# Mutating a minibinder against the bacterial toxin HigB-2

The starting design was an 85-residue minibinder that laid the face of its β-strands against helices of the toxin HigB-2. All structures and binding outcomes here are computational predictions, and none came from an assay.

Target: MSAGEDKSDAKPLEWVGSSLADLKRLPSAVQRRIGHNLYLVQIDTKPMNAKPLSGFGGASVLEIVEDHGGGTYRAVYTVRFREAVFVLHVFQKKSKKGIKTPKTDVDLIKARLKTASDLYESLYGGEKS

Starting design: DDDKVFLYKDENGDFFFGFLSDDIFLWARIPASSDSSSTTIRNNGRRYRIDIEREREDDGVFFKVSITDDDDNTEEFEAFLDDDD

This is the structural model for those sequences.
């Protein structure tokens, strides 16, 4: 029987600011689950628990939502860059259910989206714009 | 702050390897079709080759995983995944 040959189509994953370090500080089970879901994003699969982030227009900025041990954890990423996925922010949401993402987290995500644009040009820009 | 290695099976029975260190995030599906496999993963502008060997035991599966970076530095991990996990 022929062994299946899977072409690896996984996009590179880029981490903005402290987002990787922030992931590493979460409970181990949360690290595993977010890691698994980010792998799905790298192979162009939308995780079942990912949804567009409110207030960013369209569907290019998304959040993975993981519940664990009474806590809710979020990983915010963007897929608008053709060559790479950028992870913008990883955090525990401490507000009551149904409440919007705190302003400080929203402001950080906005700033890091700009940083992601600059990083993308630096790492993947090499042709005429 | 410690490196984390994850070796697990999903609800479909597919095996996965995950590795987290200070500036490294690597995740890969482990193909079921052979005793050894190799894949290349790109993360944070770097390229990694992941070589996986596995051996079925009476009560689980033994894995040997090697991660090789762009400078040919290799880090090796061994893990046993118990059937009742």
């Amino acid at each position: 029987m022929s062994a299946g040959e899977d072409k690896s189509d996984a996009k590179p994953l880029e981490w903005v600011g402290s987002s990787l370090a922030d992931l590493k500080r979460l409970p181990s089970a949360v690290q595993r689950r977010i890691g698994h879901n980010l792998y799905l994003v790298q192979i162009d699969t939308k995780p079942m628990n990912a949804k567009p982030l409110s207030g960013f227009g369209g569907a290019s900025v998304l959040e993975i939502v993981e519940d664990h041990g009474g806590g809710t954890y979020r990983a915010v990423y963007t897929v608008r860059f053709r060559e790479a996925v950028f992870v913008l922010h990883v955090f525990q949401k401490k507000s009551k259910k149904g409440i919007k993402t705190p302003k400080t987290d929203v402001d950080l995500i906005k700033a890091r989206l700009k940083t992601a644009s600059d990083l993308y040009e630096s790492l993947y820009g090499g042709e005429k714009s | 702050d410690d490196d984390k290695v994850f070796l697990y099976k999903d609800e479909n029975g597919d095996f996965f390897f995950g590795f987290l260190s200070d500036d490294i995030f690597l995740w890969a599906r482990i193909p079921a079709s052979s005793d050894s496999s190799s894949t290349t993963i790109r993360n944070n502008g770097r390229r990694y080759r992941i070589d996986i060997e596995r051996e079925r035991e009476d009560d689980g599966v033994f894995f040997k995983v090697s991660i090789t970076d762009d400078d040919d530095n290799t880090e090796e991990f061994e893990a046993f995944l118990d059937d009742d996990d």

Binder F6, Y8, F16, L20, F25, W27 and R29 covered a helical surface running from target L23 to Y39. Binder D22 formed a salt bridge with target K24, and the fourth strand ran toward target P12 and L13. Each candidate was compared with the template, meaning the best design so far.

## S38T and N43T

Both sites lay in the binder's fourth strand, where S38 had no steady contact and N43 grazed target L13 and Q42. Computed binding stayed about level. T38 made no steady contact either, while T43 hydrogen-bonded to the target L13 backbone. The starting design remained the template.

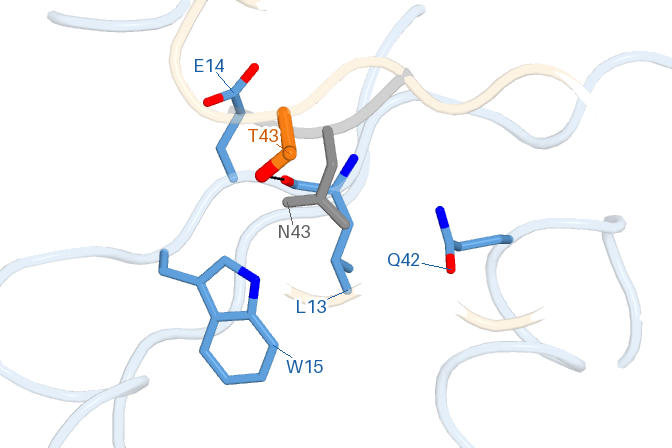
Binder N43T near target L13, E14, W15 and Q42, with the old side chain gray, the new one orange and target residues blue. Each close-up shows one of several predicted models, with close polar atoms joined by dashes; a bond that most other predictions lack is treated as absent in the text.

## Y8M and D35T

Binder Y8, in the first strand, rested on target R32 and H36 and hydrogen-bonded to the latter, while D35 had no steady partner. Predicted affinity hardly moved. M8 kept only the packing on H36, suggesting that the tyrosine's hydrogen bond was dispensable. T35 found no lasting contact.

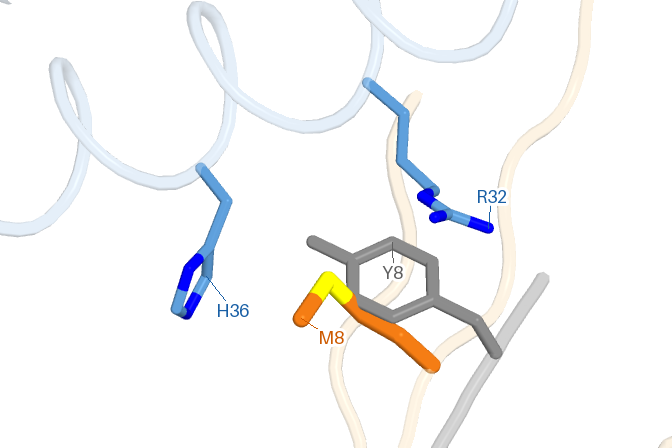
Binder Y8M beside target R32 and H36.

## S34A and N43T

This candidate paired N43T with a mutation at binder S34, a loop residue without steady target contact. Computed binding was essentially unchanged. A34 stayed unengaged, and T43 again bonded to the target L13 backbone, apparently to little benefit.

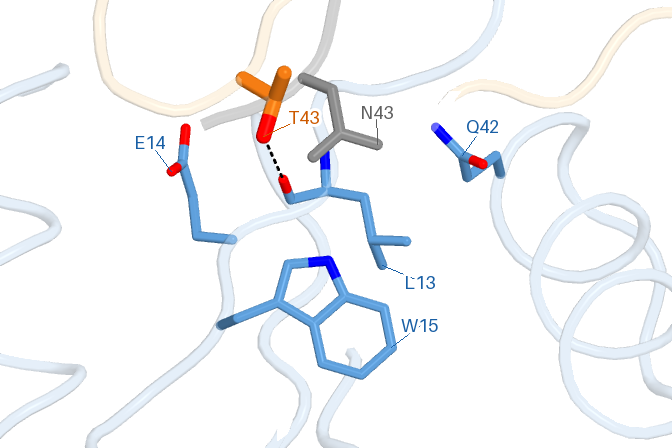
Binder N43T with target L13, E14, W15 and Q42.

## F16L and R29S

Binder F16, in the second strand, lay against target H36 and Y39, and R29, in the third, also leaned on Y39. Predicted affinity decreased. L16 kept both partners, but S29 only brushed Y39. Two smaller side chains probably covered the tyrosine less well, though neither could be blamed alone.

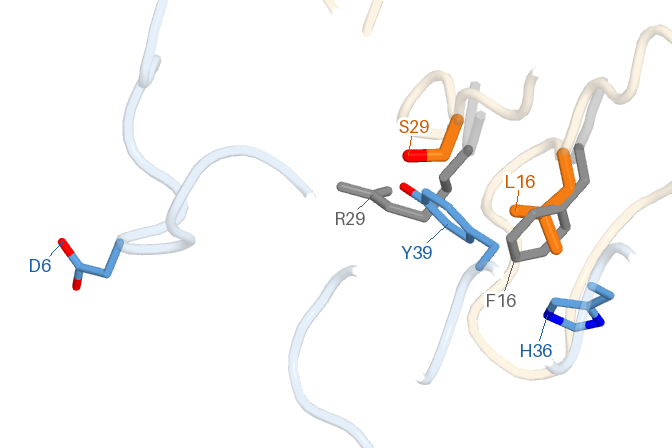
Binder F16L and R29S near target D6, H36 and Y39.

## D35T and I41T

Neither D35 nor I41, both in the binder's fourth strand, had a steady target contact. Computed binding went up, and this candidate became the template.

T35 paired backbone to backbone with target G4. T41 packed on target A10 and hydrogen-bonded to its backbone and to target Q42. Binder P31 and S34 also engaged the target's N-terminal stretch. Threonine favors strands and adds a hydroxyl that isoleucine lacks, so it plausibly helped secure this edge. D35T had shown no benefit alongside Y8M, but I41T was never tried alone.

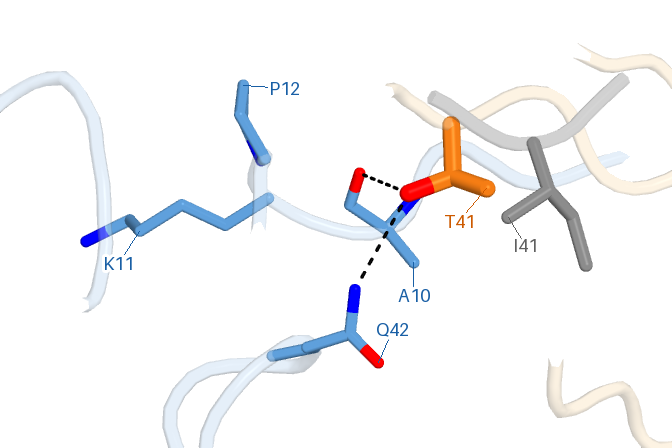
Binder I41T among target A10, K11, P12 and Q42.

## F6I and Y8K

In the binder's first strand, F6 sat on target Q31 and R32, next to Y8 on R32 and H36. Predicted affinity decreased sharply. No reliable pose emerged, so new contacts could not be read. Removing two rings while placing a positive charge near R32 may have undermined the patch.

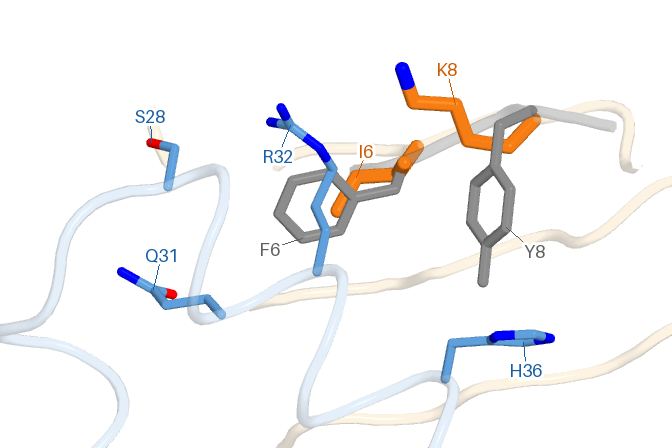
Binder F6I and Y8K with target S28, Q31, R32 and H36.

## D2E and F6E

Binder D2, in the N-terminal loop, only skimmed target K24, while F6 covered Q31 and R32. Computed binding went far down. E2 still skimmed K24, and E6 formed a salt bridge with R32 but no longer packed on Q31. The charge pair seemed a poor substitute for a broad ring, although D2E could have contributed.

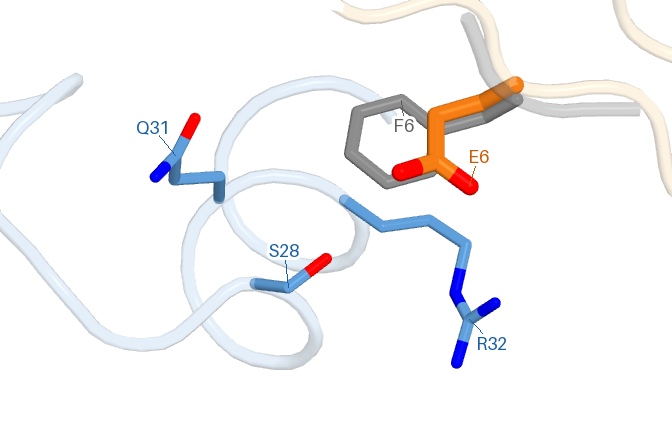
Binder F6E facing target S28, Q31 and R32.

## T40R and N43T

Binder T40 formed backbone hydrogen bonds with target S8 and A10, and N43 lightly touched target L13 and W15. Predicted affinity increased, making this the new template, with D35T and I41T retained.

R40 kept the same backbone pairing. T43 bonded to the target L13 backbone, while binder N44 lost its bonds to L13 and W15. Arginine might have complemented the nearby acidic target D9, but no salt bridge appeared, and the contacts did not clearly explain the gain. N43T's neutral showings on the earlier template did not establish T40R as the cause.

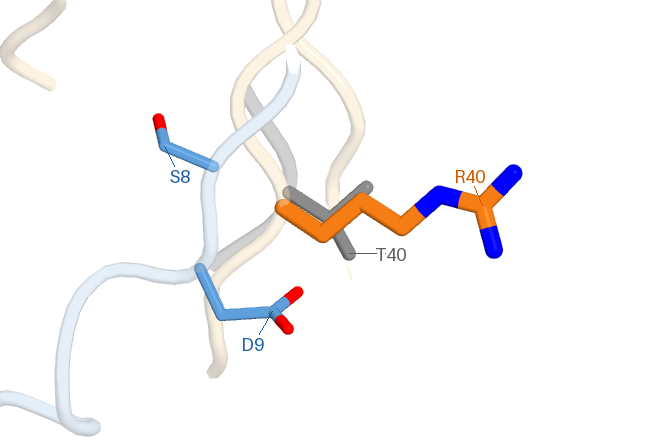
Binder T40R alongside target S8 and D9.

## Y8F and I24F

Binder Y8 still packed on target R32 and H36, and I24, in the third strand, grazed target L20. Computed binding held steady. F8 preserved the packing without the hydrogen bond, further evidence that the hydroxyl mattered little. F24 remained peripheral.

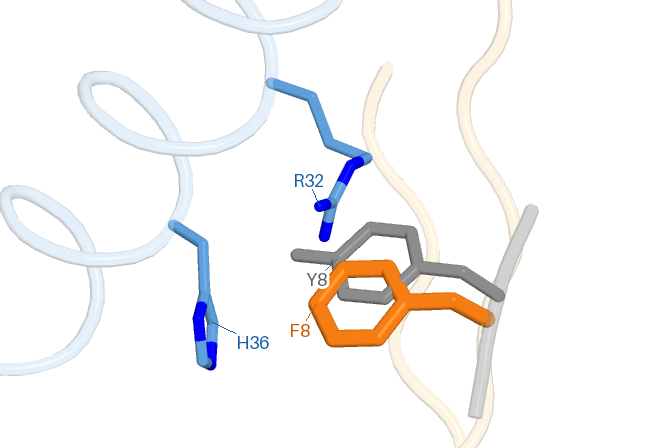
Binder Y8F against target R32 and H36.

## L20I and N44S

Binder L20, in the second strand, nestled against target L23 and Q31, and loop residue N44 bonded through its backbone to target E14. There was little change in predicted affinity. I20 shifted onto target K24. S44 kept the E14 bond, which did not require an asparagine side chain.

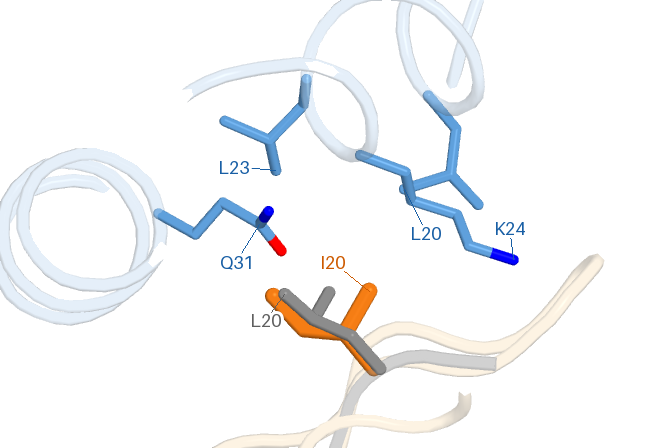
Binder L20I near target L20, L23, K24 and Q31.

## L20M and D23S

Here the replacement of binder L20 came with one at loop residue D23, which scarcely reached target L20. Computed binding remained comparable. M20 touched target L23, K24 and Q31, and S23 stayed marginal. Flexible methionine seemed to fit leucine's space without improving on it.

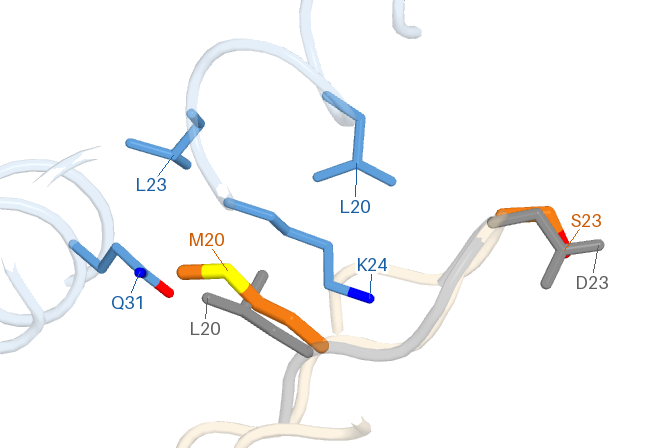
Binder L20M and D23S with target L20, L23, K24 and Q31.

## L20Y and R29H

This candidate altered binder L20, on target L23 and Q31, and binder R29, on target Y39. Computed binding went down. Y20 left L23, packed on K24 and Q31, and hydrogen-bonded to Q31. H29 packed on Y39 and bonded to it. However, binder D2 and S21 lost their bonds to K24, and Y8 lost its bond to H36. Either a bulky ring at 20 or a shorter side chain at 29 could have been responsible.

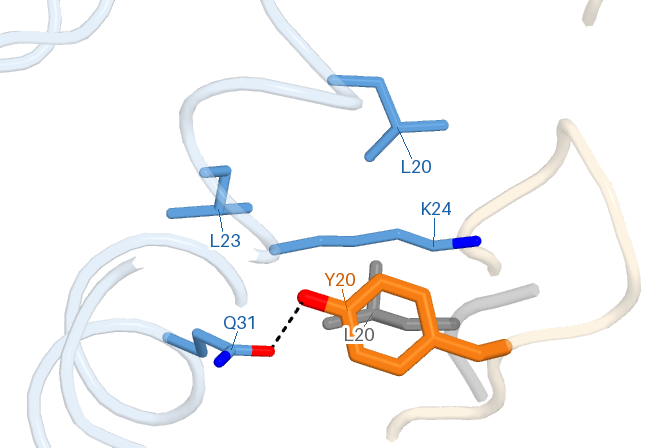
Binder L20Y beside target L20, L23, K24 and Q31.

## D2E and Y8H

In this template, binder D2 made a backbone hydrogen bond to target K24, and Y8 spanned R32 and H36. Predicted affinity was about the same. E2 had no steady contact and H8 merely brushed R32, while binder K4 gained bonds to target S28 and Q31. This tolerance hinted that the earlier steep drops owed more to losing F6, though lysine at 8 remained suspect.

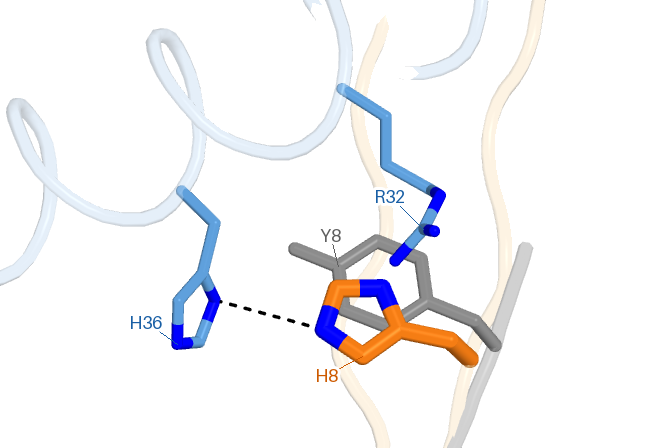
Binder Y8H near target R32 and H36.

## L20F and S37V

Binder L20 contacted target L23 and Q31, and S37, in the fourth strand, rested on target D6. Predicted affinity decreased steeply. F20 kept both partners and added target L20, while V37 stayed on D6. Target K24 lost its bonds to binder D2 and S21 and its salt bridge with D22. A rigid ring may have displaced this region, consistent with L20Y, but putting nonpolar valine against an aspartate could also have hurt.

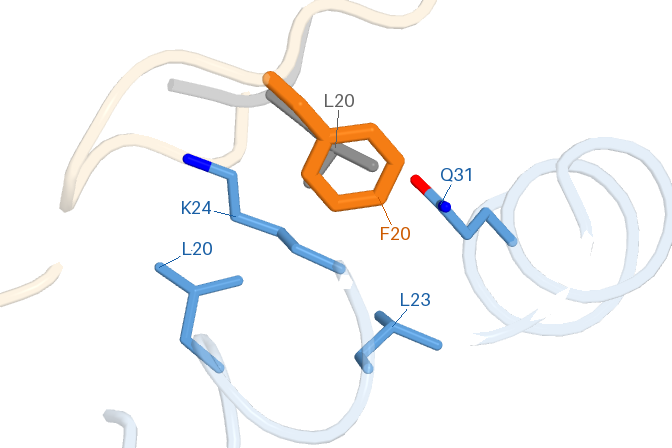
Binder L20F among target L20, L23, K24 and Q31.

## D23S and F25W

Binder D23 grazed target L20, while F25, in the third strand, filled a pocket of target L13, W15, L23, G35 and L38. Computed binding went down. S23 remained peripheral, and W25 exchanged L13 and L38 for target L20 and Q31. Since D23S had been tolerated alongside L20M, the likelier cause was an indole too large to seat as phenylalanine had.

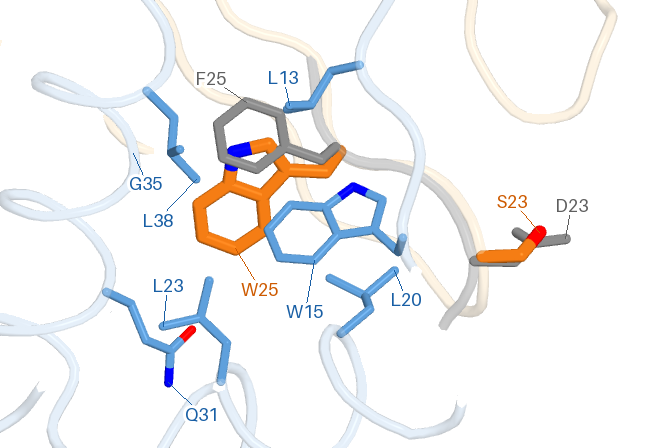
Binder F25W and D23S with target L13, W15, L20, L23, Q31, G35 and L38.

## Y8M and D22K

Binder Y8 lay on target R32 and H36, and loop residue D22 held the salt bridge to target K24. Predicted affinity showed no clear shift, so the template stood. M8 packed on both of tyrosine's partners, while K22 only brushed target L20 and K24. The salt bridge apparently contributed little by itself.

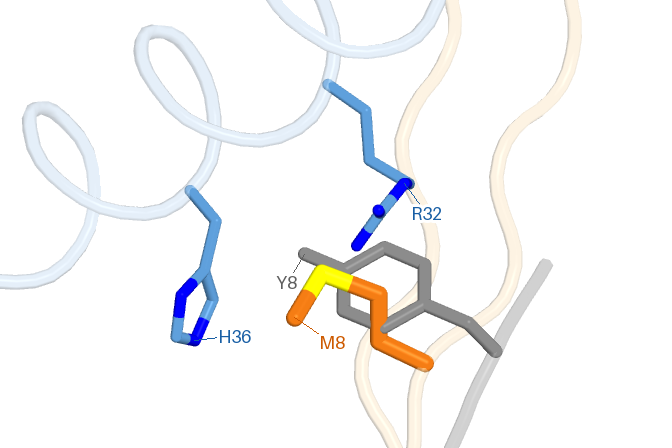
Binder Y8M next to target R32 and H36.

## The final design

The best design carried D35T, T40R, I41T and N43T, all in the fourth strand. Its predicted affinity was far above the start's, and its interface was modelled with confidence.

Final design: DDDKVFLYKDENGDFFFGFLSDDIFLWARIPASSTSSSTRTRTNGRRYRIDIEREREDDGVFFKVSITDDDDNTEEFEAFLDDDD

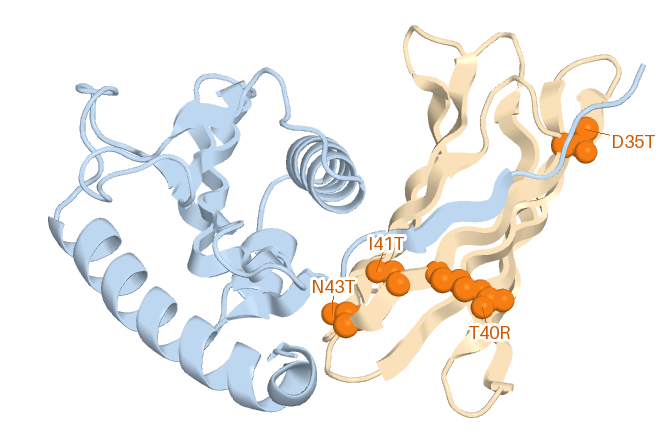
The whole final complex, with the target pale blue, the binder pale orange and side chains that differ from the start as orange spheres.

## What the predictions favor against HigB-2

The predictions favored a binder strand paired along target G4 to L13, with threonines at binder 41 and 43 bonding to the target backbone. The best design also had T35 and R40 in that strand, and its R42 packed on target P12 and Y124 and formed a salt bridge with E127.

On the helical face, they favored keeping binder F6 over target Q31 and R32, F25 in the hydrophobic pocket, and F16 and R29 around Y39. Binder W27 was also central, though never varied. Position 20 suited leucine, isoleucine or methionine, while position 8 accepted tyrosine, phenylalanine, methionine or histidine.

The mutations to avoid, each seen only as part of a pair, were replacing F6, putting lysine at 8 or an aromatic ring at 20, enlarging F25, and shortening the side chains around target Y39. An extra hydrogen bond or salt bridge did not reliably raise predicted affinity.